The target is a putative HTH-type transcriptional regulator from unclassified Variovorax.

Target sequence: MPIVSDLIQHDAGMPGLQQLLSYRLSVVSSLLSRAQLKRFGPLSDLTGPEWRVLVLVHTYAPLSVKALSKQAGIDFGQASRLVSRMCELGHVVKTPTDDGRQVNLLLTPSGKALQRKLWTAAMACNNTFLSVLTNAQKDALFTGLDALASALKADLAREESPPRRSARPAGKR

Starting minibinder, the first template: SEYEFEKAWAEDFEMQFEFIVAKYRDPKSDPDDVMSNIRDAIRMGRYLLEDMDDPDLRDFVSDKIRQLEEMLEDLENQ

Predicted structure:
């Protein structure tokens, strides 16, 4: 039976790149992103990051630019520029919050229509390639990803331990 | 355009359909896995039809759904 490791050459007796989880995930993620862009590019004028803003605003609205930057994993300045472009294109609107201190991001009617059609294209692409898997493979894949995400989030949270007081003699020189 | 979106949807659905037909015709395939794939594809096809306006593309998707339903019935009777 062919396995993913058979697609990646490595020296016998030594673990290769196929043993590194982050590498294998990045390869598949990159291929999926390219497949989506192949489908989205001719359908709209949106870049990948702009499409991602459209999806996140649809999913989490009403939300601030700061909340968007956290959800997208990008800095505030980059998020702010993407939002401004989406407003310029007529897909996103900023509305004041009830207290007037911040703005909430919402999709316009054209943004909602575009998001729906692009999301349908993404789902069709997704379902096409998931159909190469058995049910057992799909269940193991998504369950495994959830377990990894949970463990990694817990590990990263443990790094909040206070810094220890240094007693090292490094400064004696 | 609306048609270019619908055409892209139908092209992916056709690819999904062809993967399923290949599994359906392969005697080594597990029938329960093939039936699950068929049900997912029928659900996807019905979802596409909700937003599809072009009559030729709608007929194309509907015809594939009909064929999937026949394959599903065949497998359920084995």
């Amino acid at each position: 039976m062919p396995i993913v490791s058979d697609l990646i050459q490595h020296d016998a007796g030594m673990p290769g790149l196929q043993q590194l989880l982050s590498y294998r995930l990045s390869v598949v993620s990159s291929l999926l992103s390219r497949a989506q862009l192949k489908r989205f590019g001719p359908l709209s004028d949106l870049t990948g990051p702009e499409w991602r803003v459209l999806v996140l605003v649809h999913t989490y609205a009403p939300l601030s630019v700061k909340a968007l930057s956290k959800q997208a994993g990008i800095d505030f300045g980059q998020a702010s520029r993407l939002v401004s472009r989406m407003c310029e294109l007529g897909h996103v609107v900023k509305t004041p919050t009830d207290d007037g201190r911040q703005v909430n991001l919402l999709l316009t009617p054209s943004g909602k229509a575009l998001q729906r059609k692009l999301w349908t294209a993404a789902m069709a692409c997704n379902n096409t390639f998931l159909s190469v898997l058995t049910n057992a493979q799909k269940d193991a894949l998504f369950t495994g990803l959830d377990a990894l995400a949970s463990a990694l989030k817990a590990d990263l949270a443990r790094e909040e331990s206070p810094p220890r007081r240094s007693a090292r003699p490094a400064g004696k020189r | 355009s609306e048609y270019e979106f619908e055409k892209a949807w139908a092209e992916d659905f056709e690819m999904q359909f062809e993967f399923i037909v290949a599994k359906y015709r392969d005697p080594k395939s597990d029938p329960d896995d093939v039936m699950s794939n068929i049900r997912d594809a029928i659900r996807m096809g019905r979802y596409l039809l909700e937003d599809m306006d072009d009559p030729d593309l709608r007929d194309f998707v509907s015809d594939k759904i009909r064929q999937l339903e026949e394959m599903l019935e065949d497998l359920e009777n084995q």

All structures and outcomes here are computed predictions, not measurements.

## Candidate 1

The binder's first helix takes two mutations, tryptophan 9 to threonine and methionine 15 to glutamine. Trp9 lies against target Lys117, Thr120 and Ala121 and hydrogen-bonds to the Lys117 backbone, while Met15 touches target Thr128 and Phe129. The predicted effect on binding is unfavorable. Thr9 reaches only Ala121 and Gln15 only Thr128, so reduced nonpolar contact may contribute.

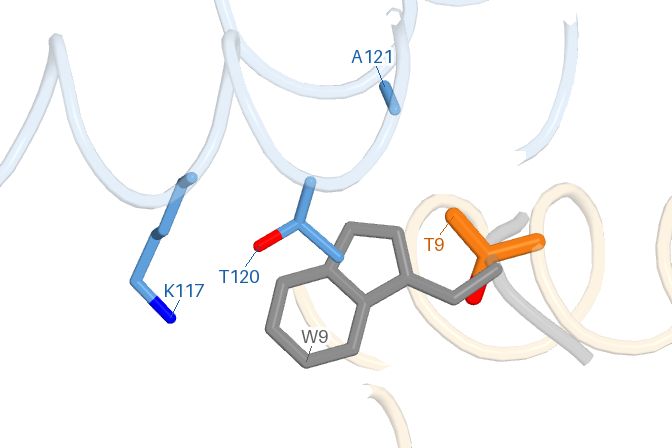
Tryptophan 9 to threonine near target Lys117, Thr120 and Ala121, with the old side chain gray, the new one orange and target residues blue. Dashes in these pictures mark polar contacts in a single prediction; only those that persist from model to model count as bonds in the text.

## Candidate 2

Phenylalanine 19 to tryptophan accompanies two second-helix mutations, serine 36 to glutamate and tyrosine 47 to lysine. On the target, Phe19 touches Thr128 and Val132, Ser36 hydrogen-bonds to Asn135, and Tyr47 covers Thr120 and Met123. The modelled complex is less stable. Trp19 adds Phe129, but Glu36 loses the hydrogen bond and Lys47 has no lasting contact, losses that plausibly outweigh the gain.

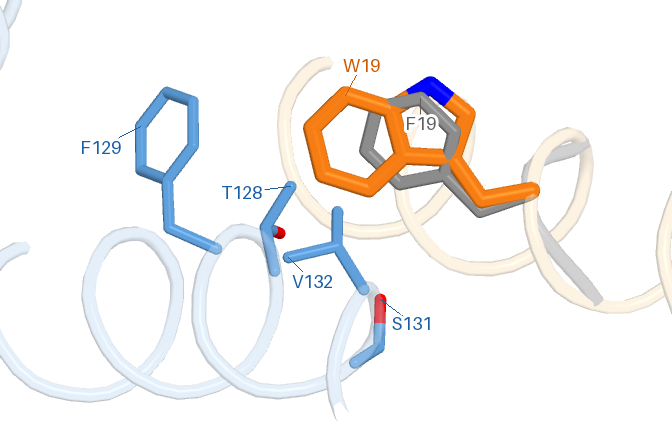
Phenylalanine 19 to tryptophan near target Thr128, Phe129 and Val132.

## Candidate 3

The mutations are phenylalanine 5 to leucine, phenylalanine 19 to leucine and lysine 23 to alanine. Phe5 rests on target Leu43, Lys117 and Leu118, Phe19 on Thr128 and Val132, and Lys23 hydrogen-bonds to the Ser131 backbone. The binder is predicted to underperform the template by a wide margin. Leu5 loses Leu118, Leu19 loses Thr128 and Ala23 loses its partner, suggesting that these smaller side chains fall short.

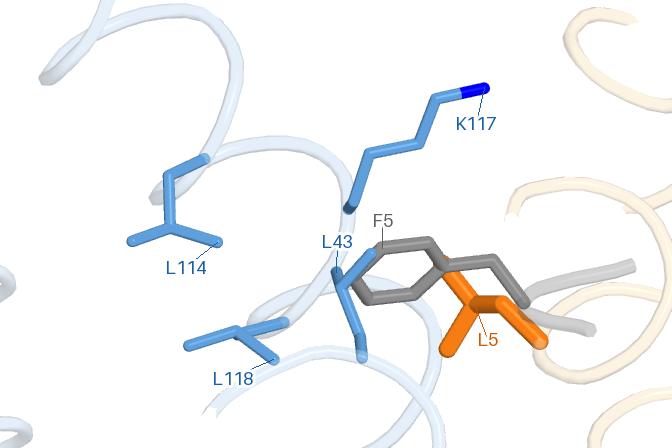
Phenylalanine 5 to leucine near target Leu43, Lys117 and Leu118.

## Candidate 4

Lysine 23 to isoleucine is paired with aspartate 33 to asparagine. Lys23 bonds to the target's Ser131 backbone, and Asp33 touches Thr134 in a target loop. The pair is predicted to be strongly affinity-reducing. No reliable binding arrangement emerges, so contacts cannot explain the result.

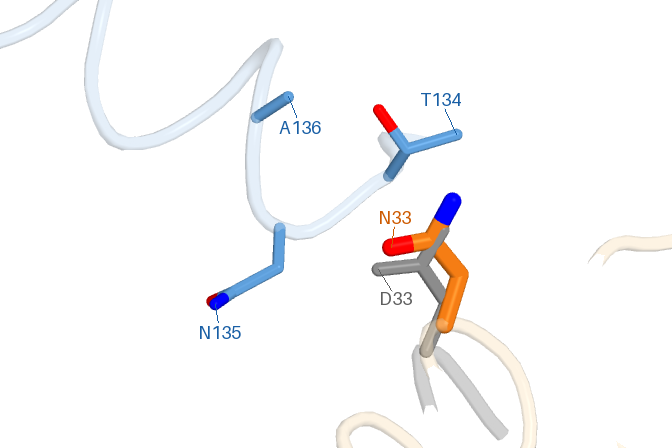
Aspartate 33 to asparagine near target Thr134 and Asn135.

## Candidate 5

Aspartate 12 to tryptophan and aspartate 40 to tyrosine replace residues that form salt bridges with target Arg39 and Lys138, respectively. Asp12 also sits against target Ala124 and Cys125. The computed effect is very unfavorable. The binder's placement becomes uncertain, possibly because bulky, neutral rings cannot pair with those positive charges.

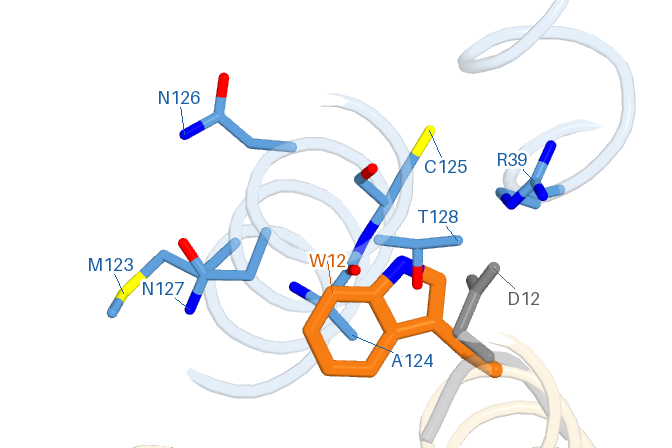
Aspartate 12 to tryptophan, overlaid on the template's pose, near target Arg39, Ala124, Cys125 and Thr128.

## Candidate 6

This candidate combines phenylalanine 5 to isoleucine, phenylalanine 19 to glutamine and lysine 23 to threonine. The original residues meet the target around Leu43, Val132 and Ser131, respectively. The predicted complex is much less stable. Without a dependable docked structure, the cause is unresolved, although both phenylalanine rings are again removed.

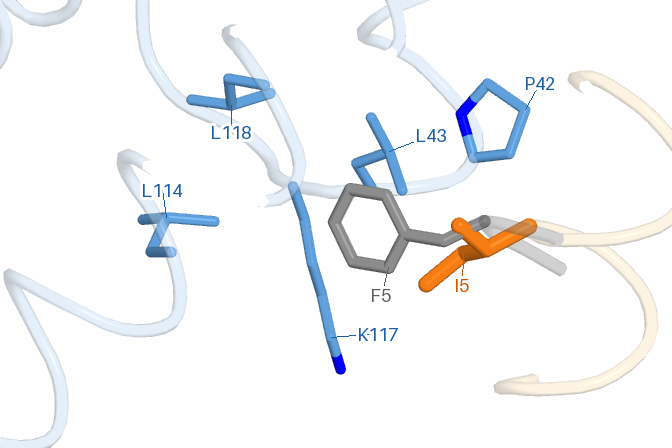
Phenylalanine 5 to isoleucine near target Leu43, Lys117 and Leu118.

## Candidate 7

The mutations are glutamate 2 to lysine and methionine 44 to tyrosine. Glu2 forms a salt bridge with target Lys117, and Met44, on the second helix, contacts target Met123, Ala124 and Asn127. The binder appears in the prediction to underperform the template. Tyr44 keeps those contacts and adds hydrogen bonds to the Thr120 and Ala124 backbone. However, Lys2 puts a positive charge beside Lys117, which may cost more.

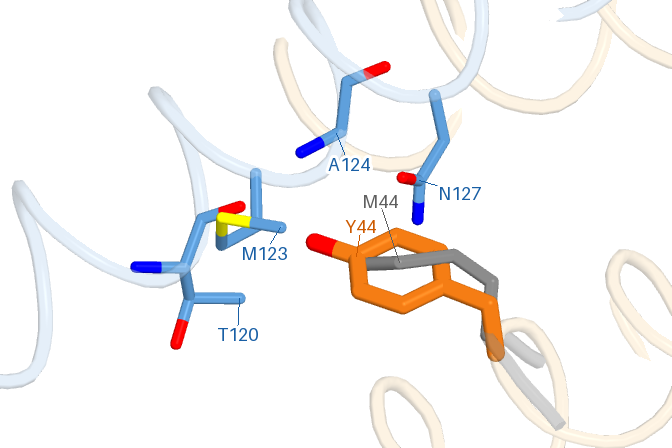
Methionine 44 to tyrosine near target Thr120, Met123, Ala124 and Asn127.

## Candidate 8

Alanine 8 to valine joins phenylalanine 19 to histidine, both on the first helix. Ala8 only grazes target Leu43, while Phe19 lies on target Thr128 and Val132. The pair is predicted to be affinity-enhancing and becomes the template. Val8 contacts Arg39 and Leu43. His19 preserves the ring contacts and hydrogen-bonds to Ser131 and the Thr128 backbone. A polar ring seems to suit this partly polar patch, though either mutation could supply the gain.

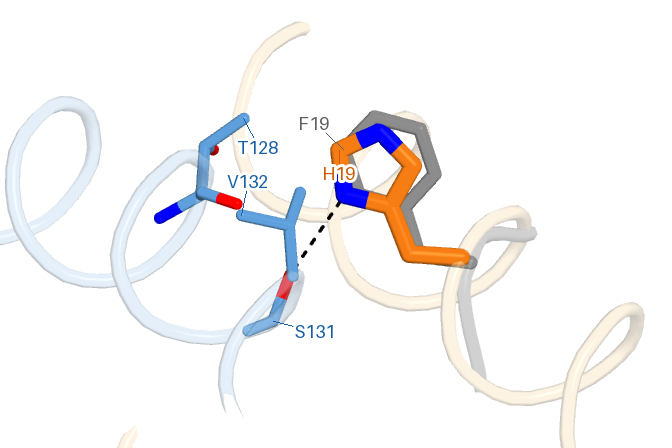
Phenylalanine 19 to histidine near target Thr128, Ser131 and Val132.

## Candidate 9

The mutations are phenylalanine 5 to tyrosine, valine 8 to tryptophan and methionine 15 to glutamine. Phe5 now touches target Leu43, Leu114, Lys117 and Leu118; Val8 touches Arg39 and Leu43; and Met15 touches Thr128. The expected effect on binding is very unfavorable. Tyr5 hydrogen-bonds to Lys117 but leaves Leu114 and Leu118, Trp8 trades Leu43 for Pro42, and Gln15 retains Thr128. The larger rings may displace the helix, since binder Trp9 also loses Lys117.

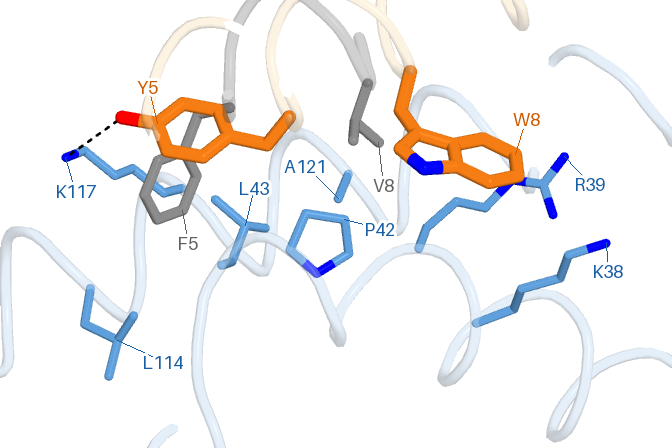
Phenylalanine 5 to tyrosine and valine 8 to tryptophan near target Arg39, Pro42, Leu43 and Lys117.

## Candidate 10

Glutamate 18 to lysine accompanies lysine 23 to glutamine. Glu18 has no persistent partner, whereas Lys23 touches target Val132 and hydrogen-bonds to the backbone of Ser131 and Leu133. The modelled complex is about equally stable, and the template stays. Lys18 remains unengaged. Gln23 keeps the Ser131 bond, suggesting that a neutral donor suffices, and binder Asn37 gains bonds to target Leu133 and Lys138.

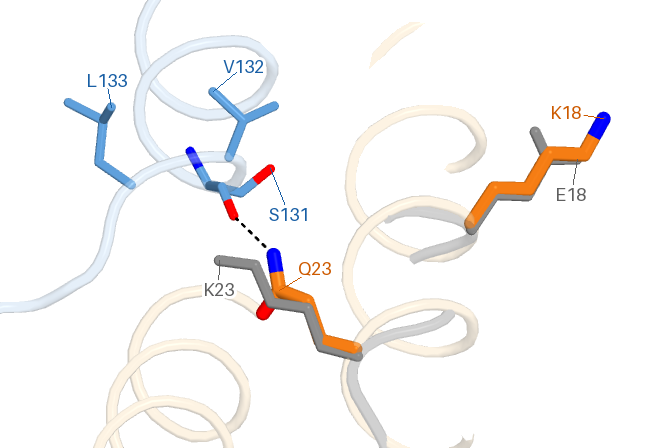
Lysine 23 to glutamine and glutamate 18 to lysine, with target Ser131, Val132 and Leu133.

## Candidate 11

Phenylalanine 5 to methionine is combined with aspartate 12 to glutamate. Phe5 occupies the target's leucine patch, while Asp12 pairs with target Arg39 and hydrogen-bonds to Thr128. The binder is predicted to fall far behind the template. Glu12 preserves those interactions, but Met5 loses Leu114 and Leu118, and binder Val8 loses Arg39. Losing the ring or lengthening the acid may disturb the fit.

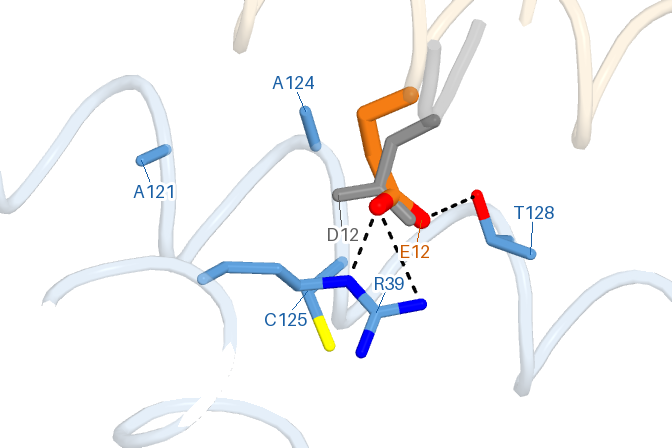
Aspartate 12 to glutamate near target Arg39, Ala124, Cys125 and Thr128.

## Candidate 12

The mutations are phenylalanine 5 to arginine and histidine 19 to leucine. Phe5 lies among the target's leucines beside Lys117, and His19 bonds to target Thr128 and Ser131. The pair is computed to be strongly affinity-reducing. Arg5 probably repels Lys117, whose salt bridge with binder Glu2 disappears. Leu19 has no polar side-chain atoms and touches only Val132.

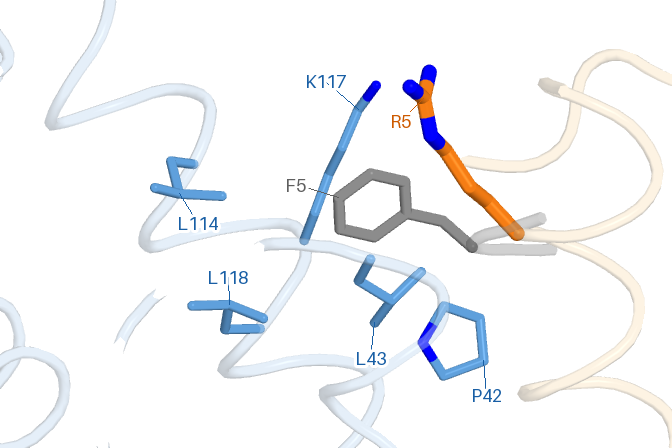
Phenylalanine 5 to arginine near target Leu43 and Lys117.

## Candidate 13

Glutamate 2 to histidine is paired with asparagine 37 to histidine. Glu2 bridges to target Lys117, while Asn37, on the second helix, brushes target Ser131, Leu133 and Lys138. The predicted effect is essentially null, and neither mutation is kept. His2 hydrogen-bonds to Lys117, and His37 touches Ser131 and bonds to the Leu133 backbone, perhaps offsetting the lost salt bridge.

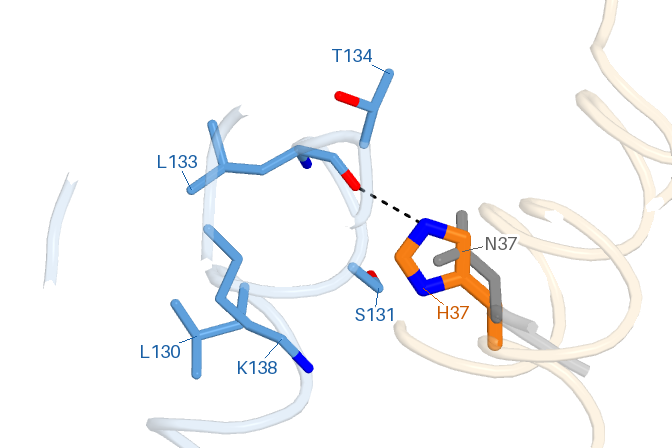
Asparagine 37 to histidine near target Ser131, Leu133 and Lys138.

## Candidate 14

Glutamine 16 to asparagine shortens a side chain touching target Asn127, and aspartate 33 to glutamate lengthens one touching target Thr134. The computed complex is far less stable. The binder has no well-defined position, so length sensitivity at either site remains only a possibility.

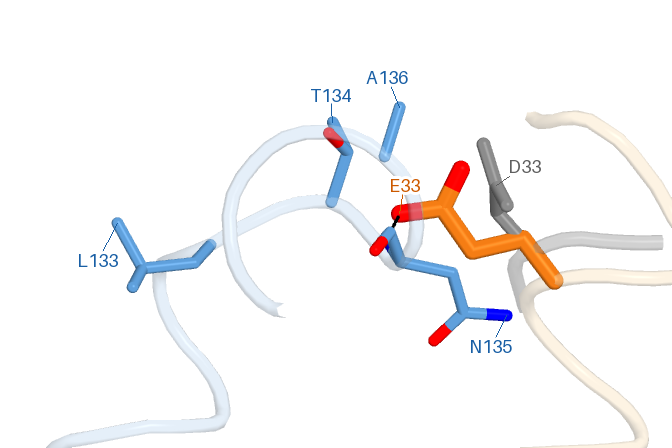
Aspartate 33 to glutamate near target Thr134 and Asn135.

## Candidate 15

The mutations are tryptophan 9 to leucine, methionine 15 to glutamine and lysine 23 to glutamine. On the target, Trp9 spans Lys117, Thr120 and Ala121, Met15 touches Thr128, and Lys23 bonds to Ser131 and Leu133. The binder is predicted to outbind the template, and all three mutations are carried forward.

Leu9 touches only Ala121, Gln15 retains Thr128, and Gln23 retains Ser131. Binder Phe5 shifts from Leu114 and Leu118 toward Ala121, and binder Asp33 gains a bond to Asn135. The interface may settle differently, but the contacts do not clearly explain the gain. Thr9 has the same single partner in candidate 1, which loses ground on a different background.

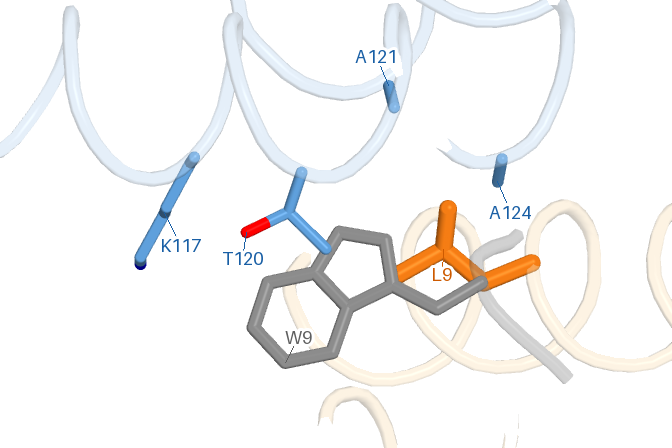
Tryptophan 9 to leucine near target Lys117, Thr120 and Ala121.

## Candidate 16

Valine 8 to phenylalanine accompanies histidine 19 to leucine. Val8 touches target Arg39, and His19 contacts target Val132 and bonds to Thr128 and Ser131. The pair is expected to reduce affinity sharply. Phe8 adds target Phe40 and Leu43, but Leu19 makes only glancing contact, and binder Asp12 loses its packing against Arg39 and its backbone bond to Thr128. Crowding at position 8 and the missing histidine bonds may both contribute.

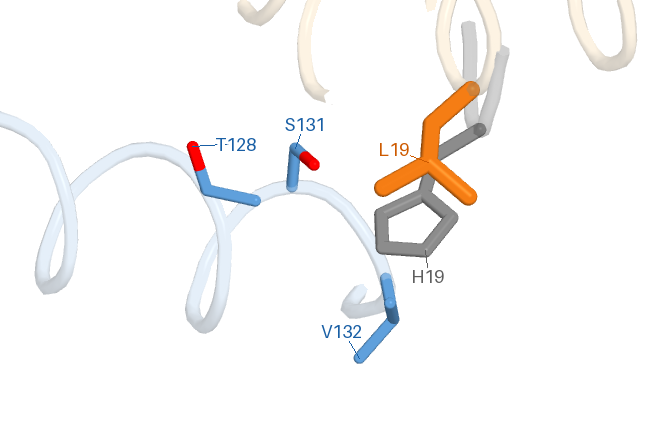
Histidine 19 to leucine near target Thr128, Ser131 and Val132.

## What the predictions favor

Candidate 15 is the best design, with a confidently modelled interface and far better predicted binding than the start. It carries Val8, Leu9, Gln15, His19 and Gln23.

Final sequence: SEYEFEKVLAEDFEQQFEHIVAQYRDPKSDPDDVMSNIRDAIRMGRYLLEDMDDPDLRDFVSDKIRQLEEMLEDLENQ

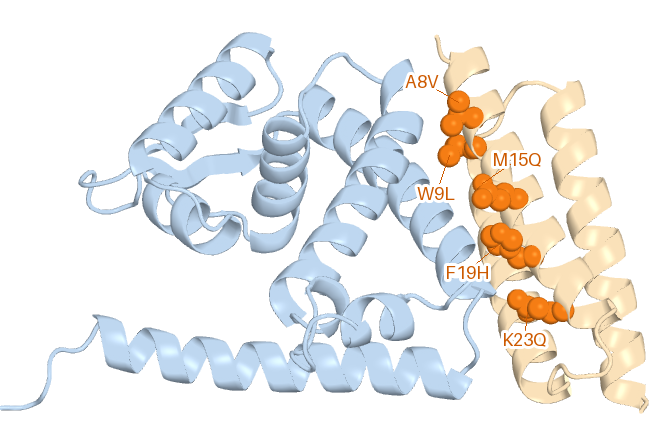
The final complex, with the target pale blue, the binder pale orange and side chains that differ from the start as orange spheres.

Because mutations always come in groups, individual preferences are inferences. On the binder's first helix, the predictions favor phenylalanine at 5 against target Leu43 and Lys117, moderate aliphatic side chains at 8 and 9, and aspartate at 12 facing target Arg39. They favor a hydrogen-bonding ring at 19 for target Thr128 and Ser131, and a long donor at 23 for the Ser131 backbone. Glutamine is accommodated at 15 and retained at 16.

On the second helix, the best design keeps Asp33 and Ser36 bonded to target Asn135, with Met44 and Tyr47 covering the target's Thr120 to Ala124 stretch. Binder Glu2, Asp40 and Asp51 complement target Lys117, Lys138 and Arg116, although histidine appears tolerable at 2 and position 51 is untested.

The predictions argue against replacing binder Phe5, Asp12 or Asp33, placing large rings at 8 or leucine at 19, removing the long donor at 23, and bringing positive charge near target Lys117.